The target is steroid Delta-isomerase from Roseibium, or possibly one domain of it: MAAHITPQDAEEICKRYIAAVEAGDLSAIDTLFTQDAIVRTPVSGHKPARAFYAYVFKAISDRKMKLLDVLVGIAAPSRVALHMAYTRTVIGSPPATIETIDIFELTDRFDQISAVNIVYDTAPVRTDFETPKAQIDG

The starting design is a helical minibinder of 72 residues: SELEEVIEKIIKLLAEILGEDAEDIEEVFKNFVEDKKDEEGGEEIFLDFLAEIYFMFGAEILRNVIKALEKN

The site includes a hydrophobic patch around target Phe52, Ile98, Ile118 and Tyr120, faced by binder helix 4. Around it lie a target helix bearing Tyr55 and Lys58, loops bearing Val43 and Val90, and the stretch from Phe129 to Asp137. All structures and binding outcomes here are computational estimates, and none has been measured. Each mutant carries one or more swaps in the binder and is compared with the baseline, the best design so far.

What does Glu2Lys, at the start of helix 1, do to the starting design?

Result: The mutant ranks lower. Glu2 has no steady contact, and lysine only grazes target Gln135. Binder Val6 gains contact with target Ile136, but binder Glu20 loses its hydrogen bond to target Tyr55 and binder Asp48 its salt bridge to target Arg126. These distant losses may outweigh the gains.

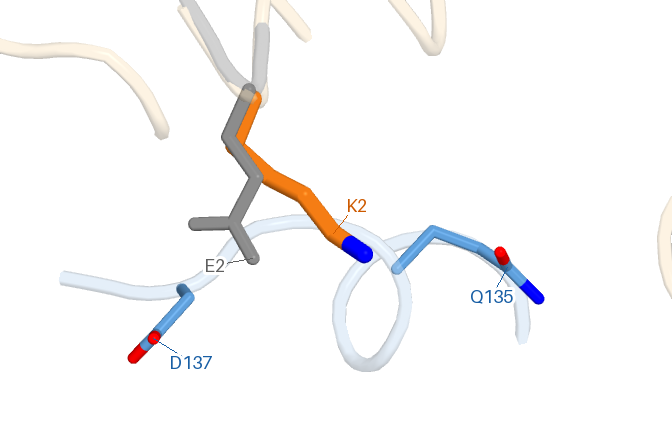
Glu2Lys near target Gln135 and Asp137, with the old binder laid onto the new pose, the old side chain gray, the new one orange and target residues blue. Dashes in these pictures mark polar contacts in a single prediction; the description keeps to bonds found in a majority of the models.

How does Tyr54Phe, in helix 4, compare?

Result: It is a far poorer predicted binder. Tyr54 rests against target Ile98 and Val125 and makes a backbone hydrogen bond to Arg88, whereas the mutant cannot be placed reliably. Only a hydroxyl is removed, so that group seems important, although the contacts do not show why.

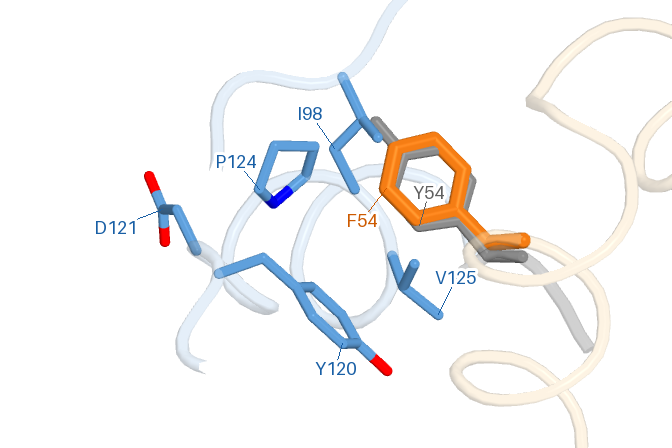
Tyr54Phe with target Ile98, Tyr120, Asp121 and Val125.

What happens with Asp48Ile and Phe55Trp together in helix 4?

Result: The pair ranks far lower. Isoleucine still touches target Val43 but cannot keep the aspartate's salt bridge to Arg126. Tryptophan stays in the hydrophobic patch, exchanging target Thr41 for Ile98, while binder Lys36 loses its hydrogen bond to target Val43. Either lost charge or added bulk could be responsible.

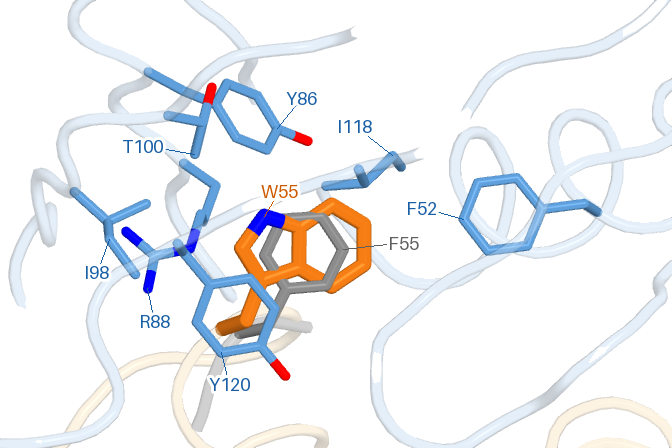
Phe55Trp with target Phe52, Ile98, Ile118 and Tyr120.

What is the effect of Phe32Glu in helix 3?

Result: A poorer predicted binder emerges. The phenyl ring lies against target Ser44, whereas glutamate only brushes Val43 and Ser44. Binder Glu52 also loses its hydrogen bond to that serine. A flexible, charged side chain probably covers this loop less well than a ring.

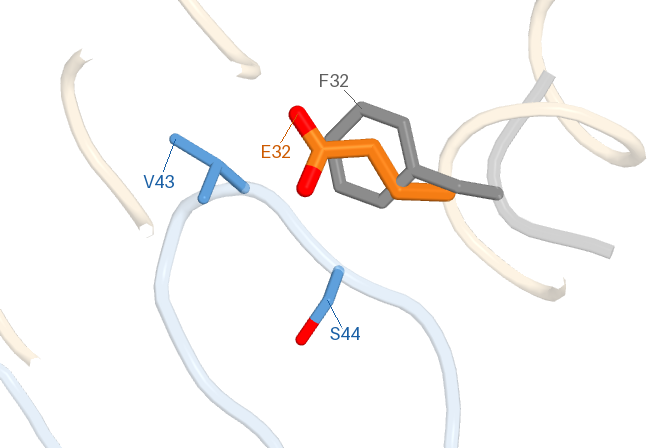
Phe32Glu with target Val43 and Ser44.

How do Leu47Glu in helix 4 and Asn64Lys in helix 5 fare together?

Result: This mutant ranks higher and becomes the baseline. Like the leucine, Glu47 makes only light contact, including with target Arg126, whose positive charge may suit it. Lys64 just reaches target Gly92 and Ser93, where asparagine had no steady partner. Such faint contacts cannot apportion the credit.

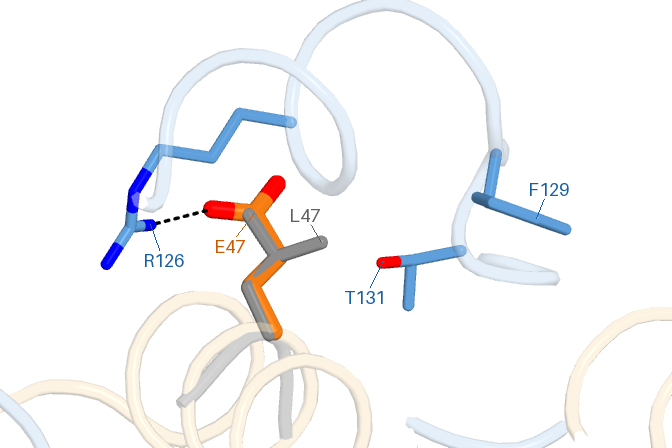
Leu47Glu with target Arg126, Phe129 and Thr131.

What about Leu18Met in helix 1?

Result: The swap yields a poorer predicted binder. Leucine skims target Tyr55 and Val90 in this baseline, and methionine settles more firmly on Val90. The contacts do not explain the decline, though methionine's greater flexibility could carry a cost.

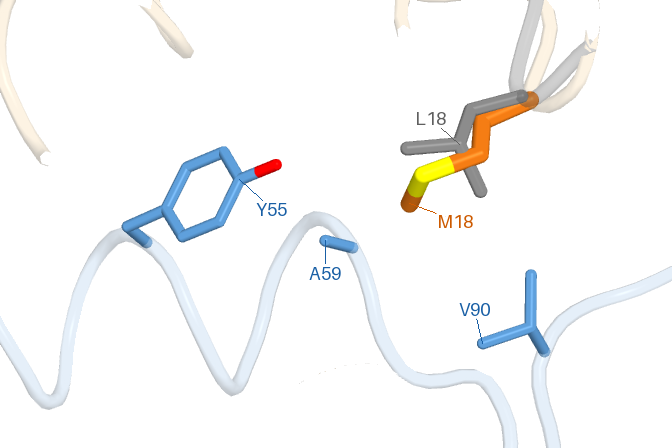
Leu18Met with target Tyr55, Ala59 and Val90.

What does Glu2Lys do on a baseline carrying Glu47 and Lys64?

Result: Here it is a better predicted binder, and the swap is kept. Glu2 hovers along target residues 134 to 138, including the acidic Asp137, while lysine lies against Ile136. Binder Leu50 also gains contact with target Thr131. Removing a like charge may help, but the same swap ranked lower earlier, so any benefit appears to depend on the rest of the design.

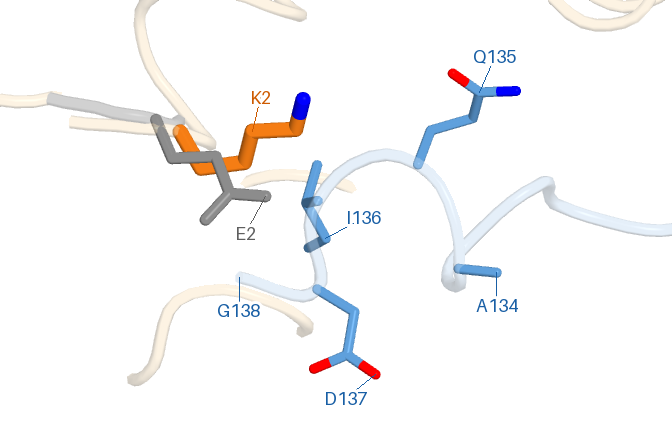
Glu2Lys with target Gln135, Ile136 and Asp137.

How does the combination of Glu20Val, in the loop after helix 1, and Ile61Val, in helix 5, compare?

Result: It ranks lower. Glu20 hydrogen-bonds to target Tyr55, which valine's side chain cannot do, and Val20 contacts Lys58 and Ala59 instead. Val61 keeps target Val90 but no longer leans on Ser93. The missing hydrogen bond is a plausible cause, though neither swap is tested alone.

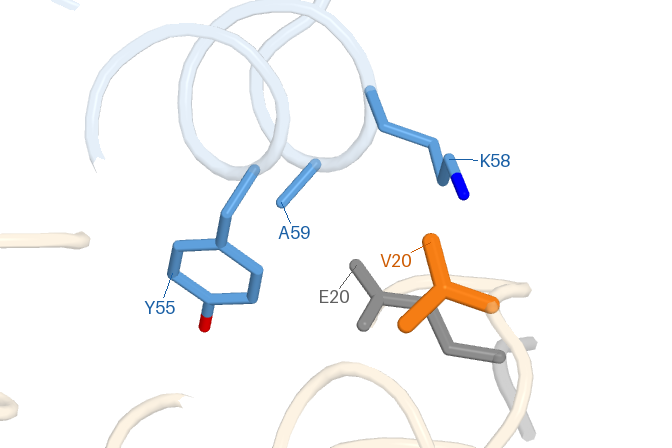
Glu20Val with target Tyr55, Lys58 and Ala59.

What follows from pairing Val28Tyr, in helix 2, with Ile61Val?

Result: The mutant is a better predicted binder, and both swaps enter the baseline. Val28 touches only target Tyr55, while tyrosine spans Lys47, Phe52 and Tyr55 and adds a backbone hydrogen bond to Lys47. Val61 only grazes target Val90 and Ser93. The ring's broader coverage is the likelier source of the gain, although it is not isolated.

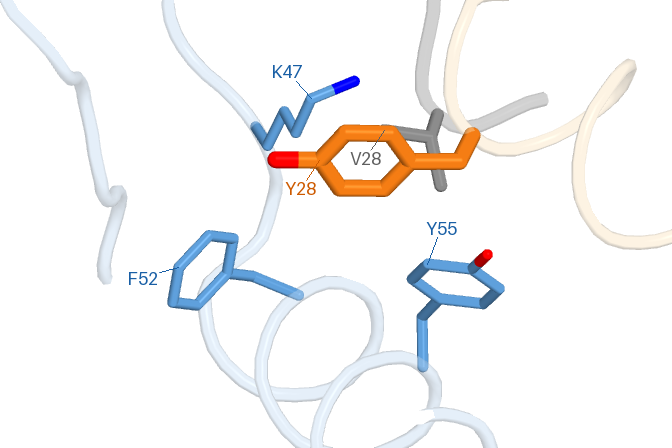
Val28Tyr with target Lys47, Phe52 and Tyr55.

What if Lys64Asn restores the original residue in helix 5?

Result: The reversion ranks lower. In this baseline Lys64 hydrogen-bonds to target Ser93 and the backbone of Gly92, while the shorter asparagine finds no steady partner. Because this swap stands alone, it supports a contribution from lysine, probably through its reach.

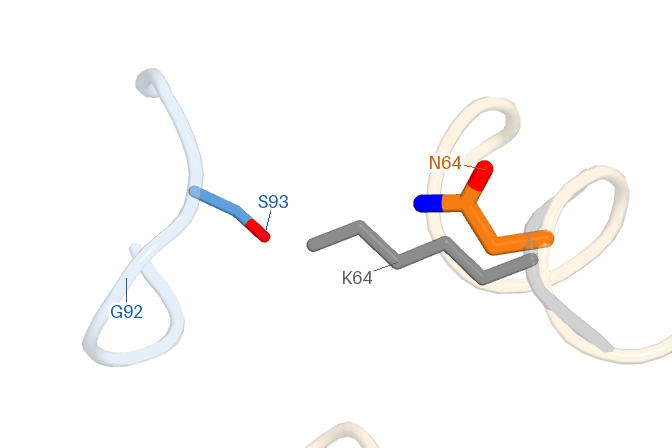
Lys64Asn with target Gly92 and Ser93.

How do Phe32Trp in helix 3 and Phe55Tyr in helix 4 fare?

Result: Together they make a much poorer predicted binder. Trp32 keeps target Ser44 and adds a hydrogen bond to the Val43 backbone. Tyr55 of the binder keeps target Ile118 and Tyr120 but trades Thr41 for Tyr86, and binder Tyr28 loses its bond to target Lys47. A hydroxyl may sit badly in the hydrophobic patch, but the bulkier tryptophan could also be at fault.

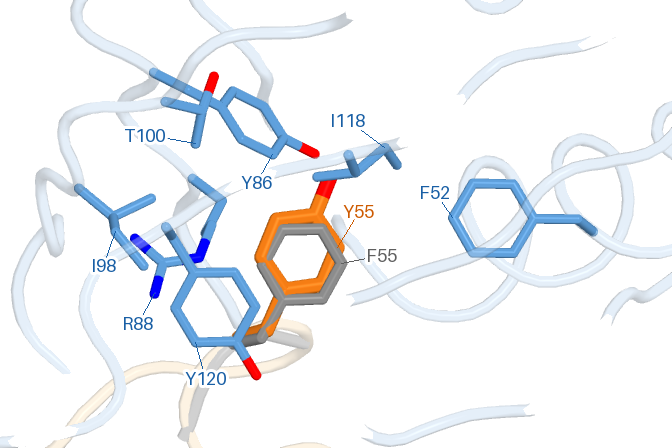
Phe55Tyr with target Tyr86, Ile118 and Tyr120.

What does Leu18Val do in helix 1?

Result: It ranks below the baseline. Both side chains contact target Val90, so the local contacts say little. Elsewhere, binder Phe32 leaves target Ser44, and binder Glu47 approaches the like-charged target Glu130. Since methionine also ranked lower, leucine's particular shape may suit this position.

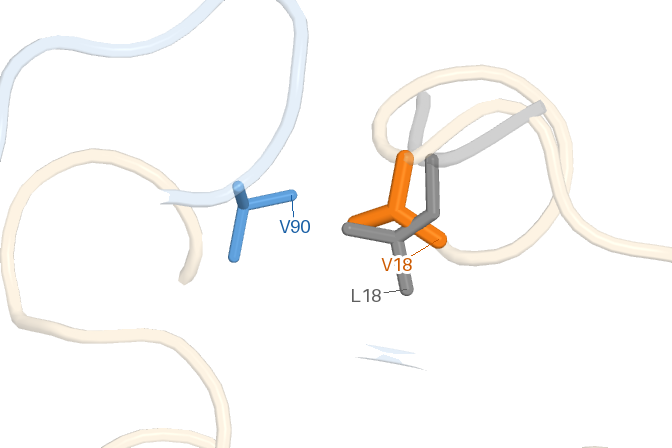
Leu18Val with target Val90.

What is the outcome of Asp24Tyr in helix 2?

Result: Predicted binding is far poorer. Aspartate forms a salt bridge with target Lys58, whereas tyrosine lies against Lys58 and Tyr55 with no charge to offer. Binder Glu20 also loses its hold on target Tyr55. The ring probably both sacrifices an ion pair and displaces a useful neighbour.

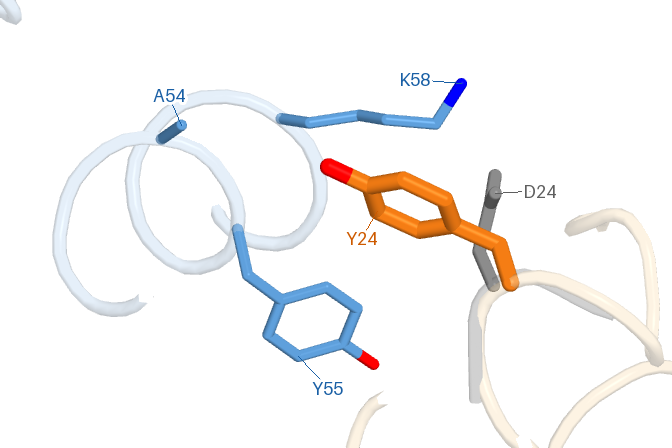
Asp24Tyr with target Ala54, Tyr55 and Lys58.

How do Ile25Thr in helix 2 and Ile66Val in helix 5 compare with the baseline?

Result: This pair ranks lower. Ile25 only skims target Tyr55, and threonine hydrogen-bonds to it, but binder Glu20 loses its own bond there, so one bond may simply replace another. The shorter Val66 keeps target Pro132 and loses Phe129. Either swap could account for the drop.

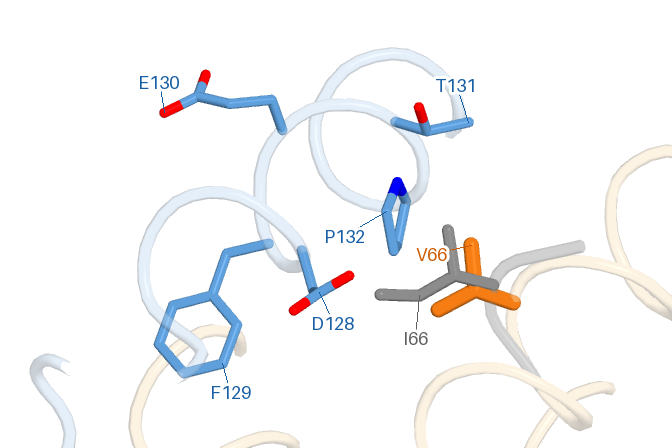
Ile66Val with target Phe129, Thr131 and Pro132.

What happens with Leu3Ala in helix 1 and Phe55Asn in helix 4?

Result: The mutant ranks far lower and has no dependable modelled pose. Leu3 only brushes target Ile136, whereas Phe55 nestles among Thr41, Ile118 and Tyr120. Putting a small polar amide in that largely hydrophobic setting is the more probable cause, though the swaps are not separated.

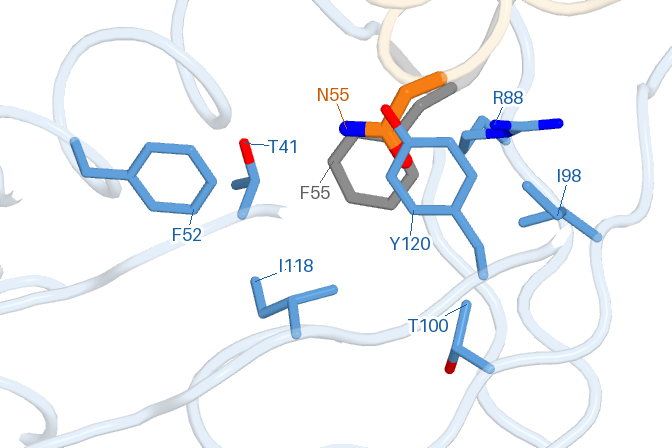
Phe55Asn with target Thr41, Ile118 and Tyr120.

What about Val6Ala in helix 1 with Leu62Pro in helix 5?

Result: A far poorer predicted binder results. Valine contacts target Gln135 and Ile136, and alanine holds neither. Pro62 still touches target Phe129, as leucine did, but proline lacks the backbone NH that a helix uses for hydrogen bonding. Lost contact and a strained helix may both contribute.

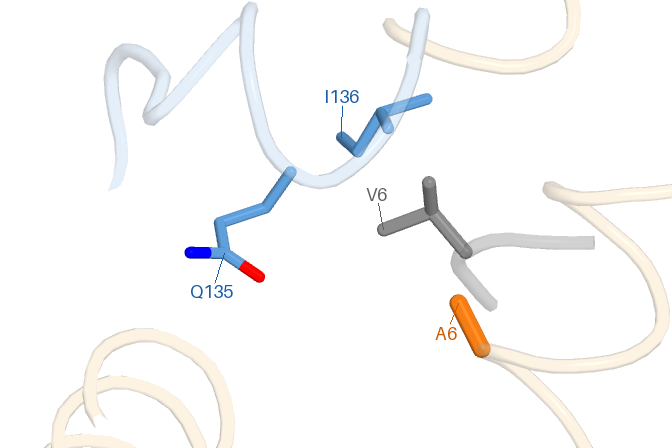
Val6Ala with target Gln135 and Ile136.

How do Glu47Arg and Phe55Met fare together in helix 4?

Result: They rank far lower. Glu47 lies against target Arg126 and forms a salt bridge with Lys133, while arginine gives up both for a hydrogen bond to Thr131. Met55 keeps target Tyr120 and the backbone bond to Arg88 but loses Thr41 and Ile118. Reversed charge and a less well-filled patch are both plausible causes.

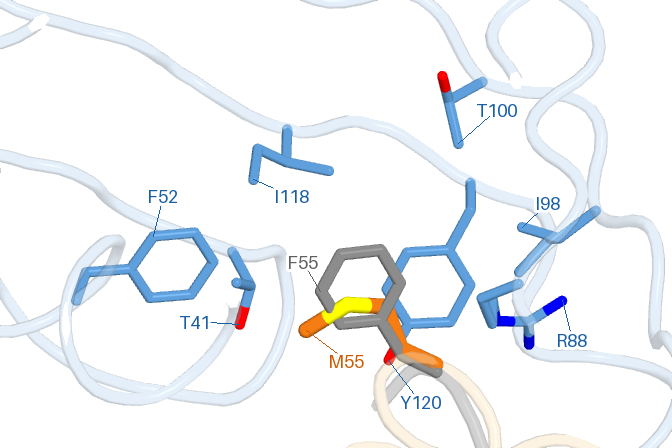
Phe55Met with target Thr41, Ile118 and Tyr120.

The best design overall carries Glu2Lys, Val28Tyr, Leu47Glu, Ile61Val and Asn64Lys. It ranks far higher than the start and has a confidently predicted interface: SKLEEVIEKIIKLLAEILGEDAEDIEEYFKNFVEDKKDEEGGEEIFEDFLAEIYFMFGAEVLRKVIKALEKN

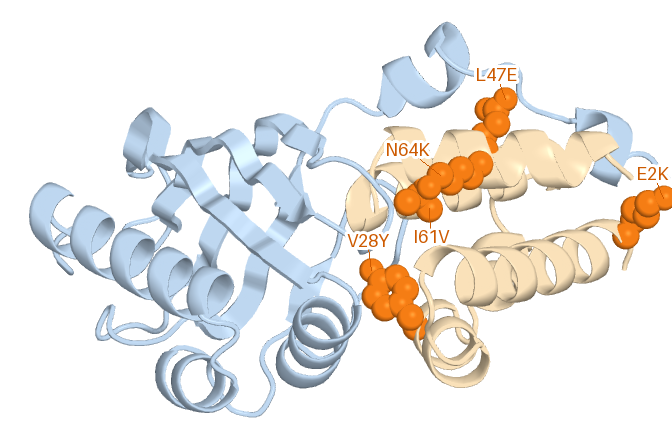
The final complex, with the target pale blue, the binder pale orange and side chains that differ from the start as orange spheres.

For this target, the predictions favor an aromatic core on binder helix 4: Tyr54, with its hydroxyl, against target Ile98 and Val125, and Phe55 against target Ile118 and Tyr120. Every mutant altering either ranks far lower, although Phe55 is only ever changed alongside another residue. Around this core, they favor binder Tyr28 across target Lys47, Phe52 and Tyr55, binder Phe32 on target Ser44, and binder Leu18 on target Val90. Binder Val6, Leu62 and Ile66 supply hydrophobic cover from target Phe129 to Ile136.

At the rim, the predictions favor matched polar partners: binder Asp24 for target Lys58, binder Glu20 for target Tyr55, binder Glu47 for target Lys133, and binder Lys64 for target Gly92 and Ser93. Lysine at binder position 2 helps only in some contexts. The changes to avoid appear to be trading these polar pairs for extra surface contact, shrinking the hydrophobic side chains that cover the target's 129 to 136 stretch, placing a positive charge at binder position 47, and putting proline within helix 5.